The target was a DUF4332 domain-containing protein from the Terrabacteria group, and the sequence used may represent a single domain. Its binding site was a mostly helical surface with adjoining loops, carrying several lysines and arginines.

Target sequence: MKRVEARTLRKTGVRTTEKLLKRAGTRSGRRELASATGLPERSILTWVNRADLMRVKGIGEEYSDLLEAAGVETCKELRNRNAQSLLGRMTQINSKKRLVRRLPTEVMVRRWVDHAKELPPAVSH

The binder was an antibody Fv, with the starting sequences: VH: QVQLVQSGAEVKKPGASVKVSCKASGYTYTHDGTNWMRQAPGQGLEWMGWIDTSDGDTTYADKFQGRVTFTLDTSISTAYMELSRLRSDDTAVYYCARDDPLDSSDFAYWGQGTLVTVSS VL: DVVMTQSPLSLPVTLGQPASISCRSSQSLVVSPTVTLLHWYLQKPGQSPQLLIYLASNRASGVPDRFSGSGSGTDFTLKISRVEAEDVGVYYCMQGKYLPFTFGQGTKLEIK

This is the structural model for those sequences.
Amino acid sequence: MKRVEARTLRKTGVRTTEKLLKRAGTRSGRRELASATGLPERSILTWVNRADLMRVKGIGEEYSDLLEAAGVETCKELRNRNAQSLLGRMTQINSKKRLVRRLPTEVMVRRWVDHAKELPPAVSH
Amino acid sequence: QVQLVQSGAEVKKPGASVKVSCKASGYTYTHDGTNWMRQAPGQGLEWMGWIDTSDGDTTYADKFQGRVTFTLDTSISTAYMELSRLRSDDTAVYYCARDDPLDSSDFAYWGQGTLVTVSS
Amino acid sequence: DVVMTQSPLSLPVTLGQPASISCRSSQSLVVSPTVTLLHWYLQKPGQSPQLLIYLASNRASGVPDRFSGSGSGTDFTLKISRVEAEDVGVYYCMQGKYLPFTFGQGTKLEIK
């Protein structure tokens, strides 16, 4: 998210990932926010997806970027992944894109998957 | 079924450039990429680099940095590899390959190969 | 670069007999206790390479169960329990952990 885009969201009262999820978790909310800000709906969806992943304990911006590049965009997807296969994919992607300085451990990924199973849905399409 | 279909064989002179295409069909993953390898006659395989299909981000093996360029035309599901300032030792079969993002297999799908011959 | 060393480079085998190919990596390919980024490919005569084994021990789709992979760390083995005529070709190991990704020299399997 560019600084200009972040500033635009803050002017509408969207200052946190929690507020972004509440405001734009539904498609109608994303369309309304896009209209109010002039930001593309697709960009808002990307940011909503990252905010959703960051609800998981231990997932910050870097790990959410790596998960997205590995094909996991939301907690709904994350909760259904096999931790071993996902770690292998994340390693494969990070060797090419260098999105994180340190790969997560298999234990961390398993805990992420388990935590995602406990979280209520926050994004709909 | 996933298919990767490459452009036909080419004959080039030293100093020229070559552009090889790789068209994908039956591939529905949104976060994947195209790897490029080559194989000189009677020799083993060599990885040249990779392009992210979703955003066009590229990674080149150091050996090819500055001579190779990967590009995409997403409207026709096609990746391209262009190798410039060709030398006789660039004579090889060039392959594209794609990973399977769900099971972490590298180079799960391969094109048929494109023979590039560089001769004076 | 990570050096991948295969042994033997030439492997004549009698039909129906087992075959074993060794691959050694100059660096550990382990990511976790159960994830190792080592793959095996077969290039049949006149064909593109095809994936046989991924993550050291998983058979790719359509690969017969007479093929098995094992090993961890730096030492890996591909086994064929009973060699068939269609198994002829060159076998490559490849590491996918460190850039540039690197292949072994290849092992040419032939029927005696």

All structures and binding outcomes were predicted by computation, and none was measured. Residues are numbered sequentially along each chain, not by an antibody convention.

In the starting model, heavy-chain D52, D55 and D57 formed salt bridges with target K97, while heavy-chain D99 paired with target R89 and K96. Heavy-chain W50 lay against both lysines. The light chain covered the target helix from Q84 to K96 and hydrogen-bonded to target E106. Each mutant was made from the best design so far and compared with it.

The first mutant carried heavy-chain D106→P in CDR-H3, where the aspartate had rested against target Q92 and hydrogen-bonded to it. Following D106→P, the complex showed improved predicted binding, and the substitution was carried forward. The proline only grazed Q92, but light-chain H39 gained a hydrogen bond to that residue. Heavy-chain W50 also met target I93, and light-chain L55 met target S85. Hydrogen bonds were lost from heavy-chain D99 to target Q92 and from heavy-chain S104 to the target S85 backbone. Because proline restricts the backbone, it may have favored a loop shape that seated the surrounding residues better.

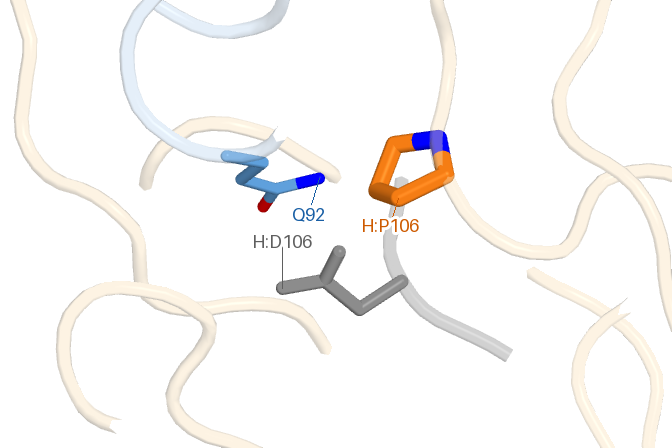
Heavy-chain D106→P, with the old side chain in gray, the new one in orange and target Q92 in blue. Throughout, dashed lines are the polar contacts of just the one model drawn; only those that persist from model to model count as bonds in the text.

Heavy-chain D100→L replaced another CDR-H3 aspartate, which had made only marginal contact with target R89. Given this substitution, the mutant was expected to surpass the best design so far by a wide margin, and the leucine was retained. It had no stable target contact of its own. Instead, heavy-chain H31 settled against target A69, heavy-chain P101 lay against target R89, and heavy-chain S104 recovered its bond to the target S85 backbone. Heavy-chain D32 lost a salt bridge to target R89, and packing lapsed between heavy-chain W50 and target I93 and between light-chain F101 and target Q92. The benefit was probably indirect, perhaps because removing a poorly paired charge from an acidic loop helped its neighbors into position.

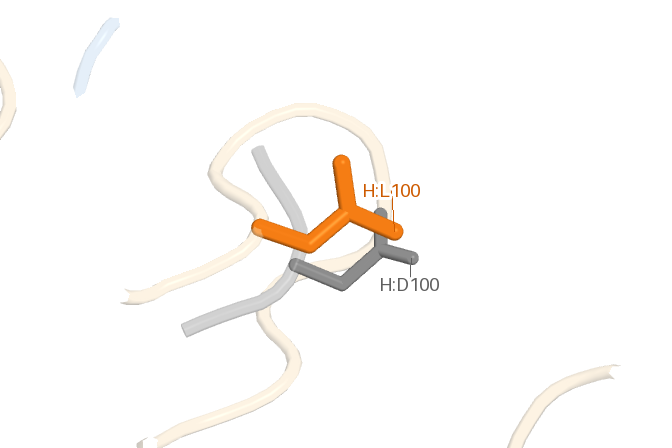
Heavy-chain D100→L, with no target residue near enough to be drawn.

Light-chain L37→S altered a CDR-L1 leucine that had nestled against target G88, T91 and Q92. The modelled grip of this mutant on the target loosened sharply, so the leucine was kept. Serine made no lasting contact with the target. A short polar side chain was presumably unable to fill the shallow space that G88 left on the helix surface.

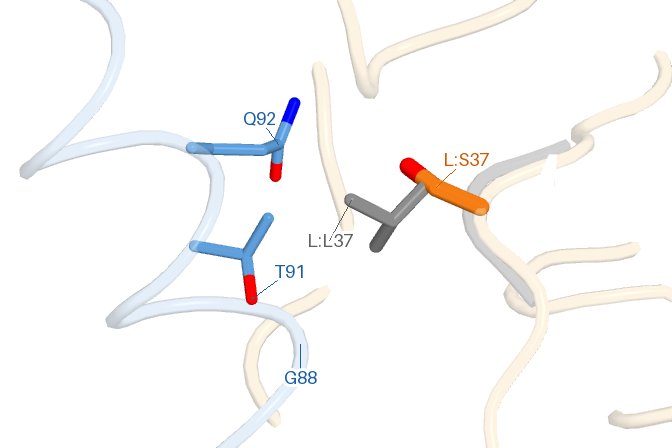
Light-chain L37→S beside target G88, T91 and Q92.

Heavy-chain D103→R reversed the charge of a CDR-H3 residue that had only brushed target S85. The binder with D103→R was predicted to underperform the best design so far substantially and was set aside. Arginine likewise only brushed S85. Heavy-chain H31 lost its packing with target A69, as did light-chain L55 with target S85, while light-chain S32 gained packing with target E106. A positive charge may have been unfavorable in a loop facing target R81 and R89, even without close contact.

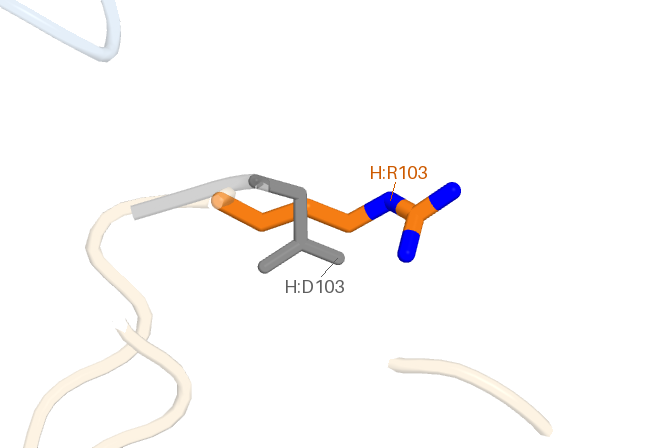
Heavy-chain D103→R, with no target residue within drawing range.

Light-chain G96→R added a long, charged side chain in CDR-L3, where glycine had scarcely reached target Q92. Introducing it greatly lowered the predicted affinity, and the glycine was kept. The mutant could not be placed reliably on the target, so its contacts offered no explanation. Crowding near target Q92 or repulsion from target R89 was plausible, but remained conjecture.

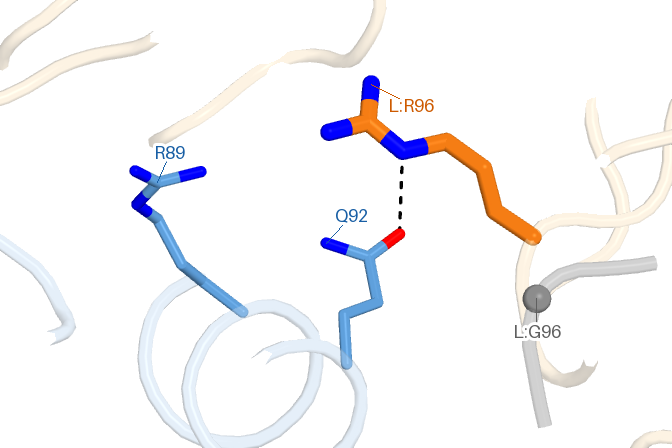
Light-chain G96→R with target R89 and Q92.

Heavy-chain T53→I changed a CDR-H2 threonine that had no persistent contact with the target. This mutant's computed binding outperformed that of the best design so far, and the substitution joined D106→P and D100→L. Isoleucine did not engage the target either. However, the adjacent heavy-chain D52 now packed against target K97, heavy-chain D32 regained its salt bridge with target R89, and light-chain F101 returned to target Q92. Isoleucine keeps the branched shape of threonine while being more hydrophobic, and it may have steadied the loop that presented aspartates to K97.

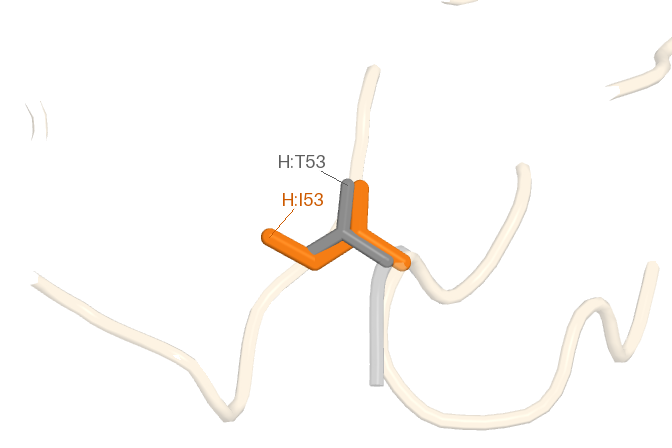
Heavy-chain T53→I, with no target residue close enough to show.

Heavy-chain D103→R was then made in this updated design, where the aspartate still lay at the fringe of target S85. Following the substitution, the complex showed severely impaired predicted binding, and the aspartate stayed. Arginine made only glancing contact with target R81 and S85. Heavy-chain S104 lost a hydrogen bond to target R81, and the recently gained packing of heavy-chain D52 and light-chain F101 disappeared. Different contacts suffered in the two backgrounds, which was consistent with a general charge mismatch near the target arginines.

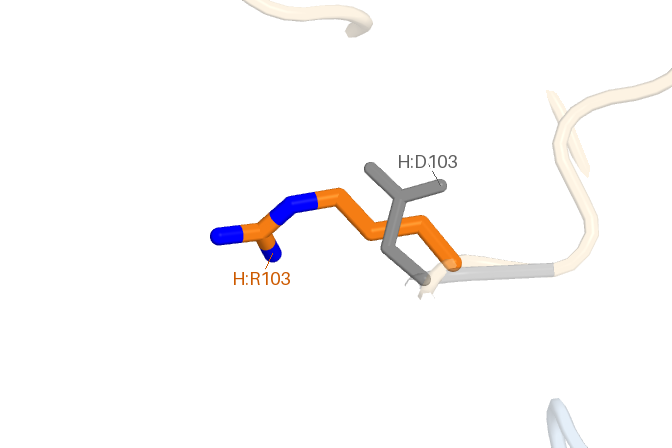
Heavy-chain D103→R, again with no target residue near enough to be drawn.

Heavy-chain T59→W replaced a CDR-H2 threonine that had lain against target K96 and hydrogen-bonded to its backbone. Given T59→W, the mutant was expected to fall far short of the best design so far, and it was not retained. Tryptophan lacked the hydrogen bond and hardly touched K96. The small hydroxyl-bearing side chain apparently reached the target backbone in a way that a bulky ring could not.

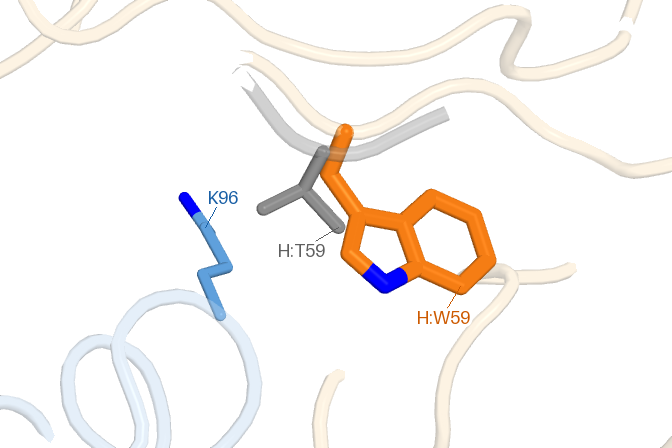
Heavy-chain T59→W beside target K96.

Heavy-chain T30→Y enlarged a CDR-H1 residue that had made slight contact with target E73. The mutant's predicted grip neither tightened nor loosened appreciably, and the threonine was kept. Tyrosine found no steady partner on the target, and heavy-chain D52 lost its packing against target K97. This position seemed peripheral enough to accept a ring without benefiting from it.

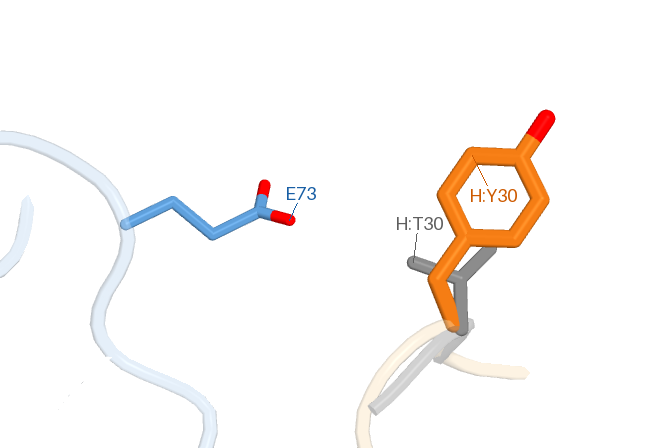
Heavy-chain T30→Y with target E73.

Heavy-chain P101→A removed a CDR-H3 proline that had rested on target R89 while its backbone hydrogen-bonded to target R81. The binder with P101→A underperformed the best design so far in the predictions and was not carried forward. Alanine preserved the backbone bond but not the R89 packing, and heavy-chain H31 lost its contact with target A69. The proline ring probably supplied both a fitting surface for the arginine and a restraint on the loop.

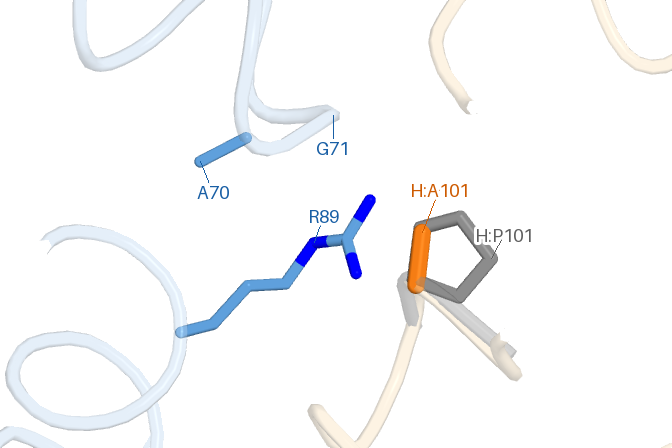
Heavy-chain P101→A with target A70, G71 and R89.

Light-chain L37→F put an aromatic ring in place of the leucine lying on target G88, T91 and Q92. Introducing it lowered the computed affinity steeply, so the leucine again remained. No dependable binding arrangement emerged, leaving the new contacts unknown. Taken with the serine mutant, the result suggested that this site needed the size and shape of leucine, and that hydrophobicity alone was insufficient.

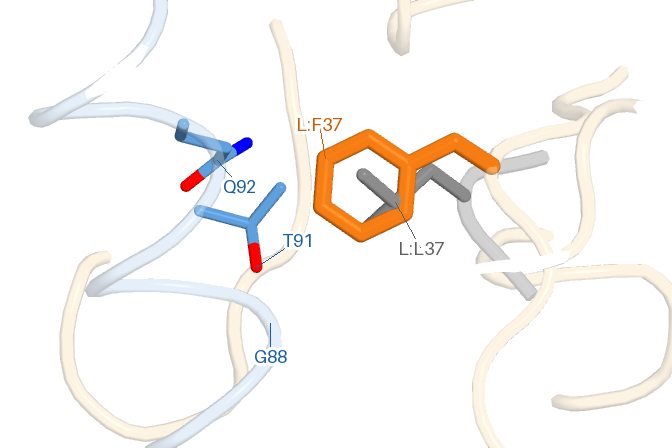
Light-chain L37→F beside target G88, T91 and Q92.

Heavy-chain T59→Y exchanged the threonine that packed against target K96 and bonded to its backbone for a larger hydroxyl-bearing residue. This mutant's predicted binding fell well below that of the best design so far, and it was set aside. Tyrosine held no stable target contact. Target Q92 also lost its packing with light-chain L37 and its hydrogen bond with light-chain H39, although light-chain T34 gained a backbone hydrogen bond to target Q84. As with tryptophan, the ring seemed too large, and its hydroxyl was probably too far out to stand in for that of threonine.

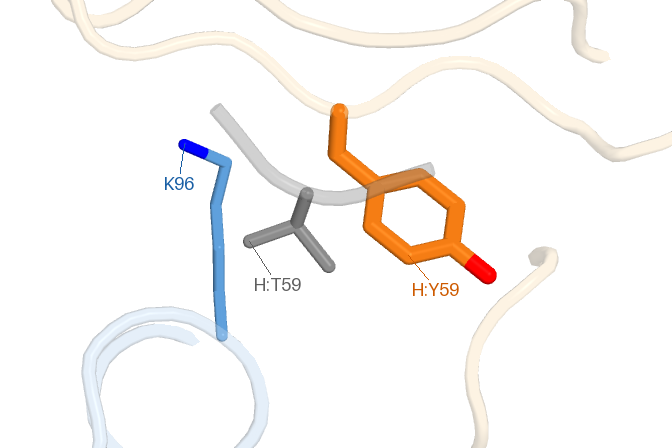
Heavy-chain T59→Y beside target K96.

Heavy-chain L102→E placed an acid at a CDR-H3 position that had hydrogen-bonded to target R81 through its backbone. Following L102→E, the complex showed essentially unchanged predicted binding, and the leucine was kept. Glutamate maintained that bond without forming a salt bridge, while heavy-chain H31 lost its packing with target A69. The side chain likely mattered little because the main chain made the contact.

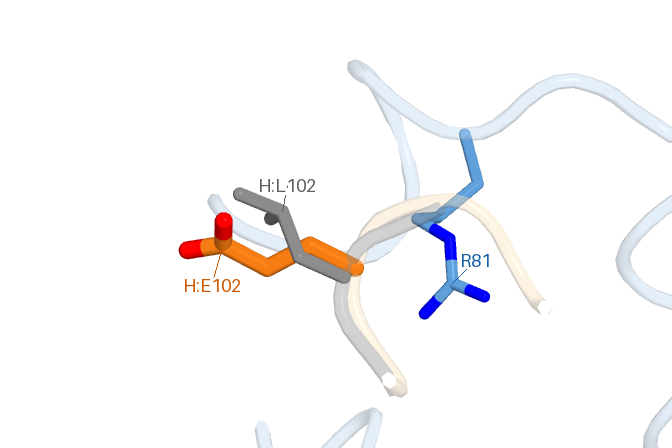
Heavy-chain L102→E with target R81.

Heavy-chain P101→W substituted a large aromatic residue for the proline that contacted target R81 and R89. Given this change, the mutant was expected to bind far more weakly than the best design so far, and the proline stayed. The backbone bond to R81 survived, but the R89 packing did not. Heavy-chain H31 traded target A69 for G71, and heavy-chain T59 lost its hold on target K96. New contacts from heavy-chain W50 to target I93 and from the heavy-chain D103 backbone to target S85 did not compensate. Like alanine, tryptophan gave up the fit of proline, and its bulk may also have shifted the wider interface.

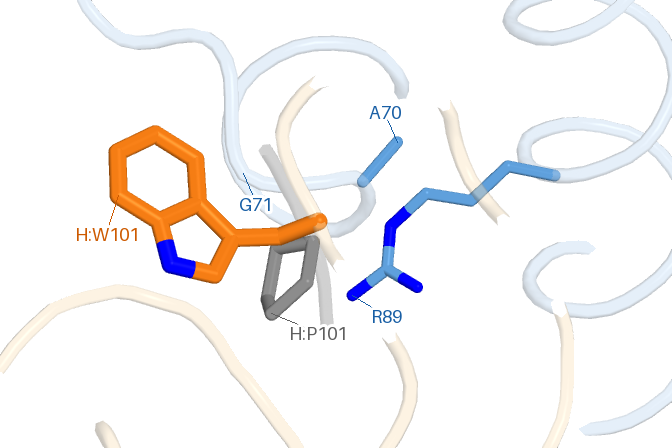
Heavy-chain P101→W with target A70, G71 and R89.

Heavy-chain N35→Y lengthened a CDR-H1 residue that had only just reached target K96. The mutant's modelled grip loosened greatly, and the asparagine was retained. Tyrosine both packed against K96 and hydrogen-bonded to it, but heavy-chain H31, D52 and P101 lost their packing with target A69, K97 and R89, respectively. The larger residue may have propped the surfaces apart, gaining local contact at the expense of the overall fit.

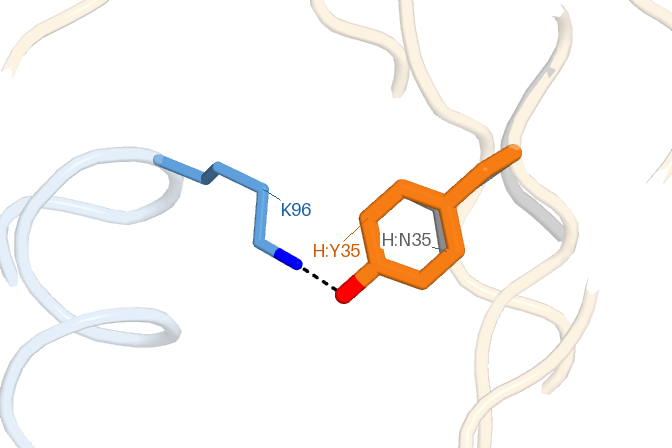
Heavy-chain N35→Y beside target K96.

The best design overall carried heavy-chain T53→I + D100→L + D106→P, with the light chain unchanged. It was predicted to bind far better than the starting design, and its interface was modelled with confidence.

Final sequences: VH: QVQLVQSGAEVKKPGASVKVSCKASGYTYTHDGTNWMRQAPGQGLEWMGWIDISDGDTTYADKFQGRVTFTLDTSISTAYMELSRLRSDDTAVYYCARDLPLDSSPFAYWGQGTLVTVSS VL: DVVMTQSPLSLPVTLGQPASISCRSSQSLVVSPTVTLLHWYLQKPGQSPQLLIYLASNRASGVPDRFSGSGSGTDFTLKISRVEAEDVGVYYCMQGKYLPFTFGQGTKLEIK

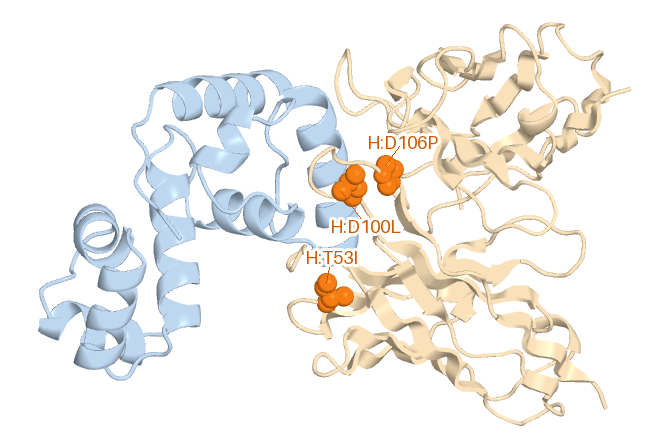
The whole final complex, with the target in pale blue, the binder in pale orange and the side chains of heavy-chain T53→I + D100→L + D106→P as orange spheres.

Overall, the predictions favored a binder that met the target's basic residues with acids and fitted closely along its helix. In the best model, heavy-chain D52, D55 and D57 paired with target K97, heavy-chain D32 and D99 paired with target R89, and heavy-chain W50 lay across target K96 and K97. The CDR-H3 backbone and heavy-chain S104 held target R81, while heavy-chain H31 engaged target E68, A69 and E73. Hydrophobic light-chain V31, V35, L37, L55, L99 and F101 covered the helix, and polar light-chain S32, T34 and H39 supplied hydrogen bonds.

Among the residues tried, the predictions preferred a medium aliphatic leucine at light-chain 37, a small hydrogen-bonding threonine at heavy-chain 59 and a proline at heavy-chain 101. Behind the contacts, they favored hydrophobic residues at heavy-chain 53 and 100 and proline at heavy-chain 106, probably as support for the loops. Heavy-chain 30 and 102 tolerated the substitutions made there without gain. The predictions argued against arginine at heavy-chain 103 or light-chain 96, and against bulky aromatics at heavy-chain 35, 59 and 101 or light-chain 37, even where the ring made new contacts of its own.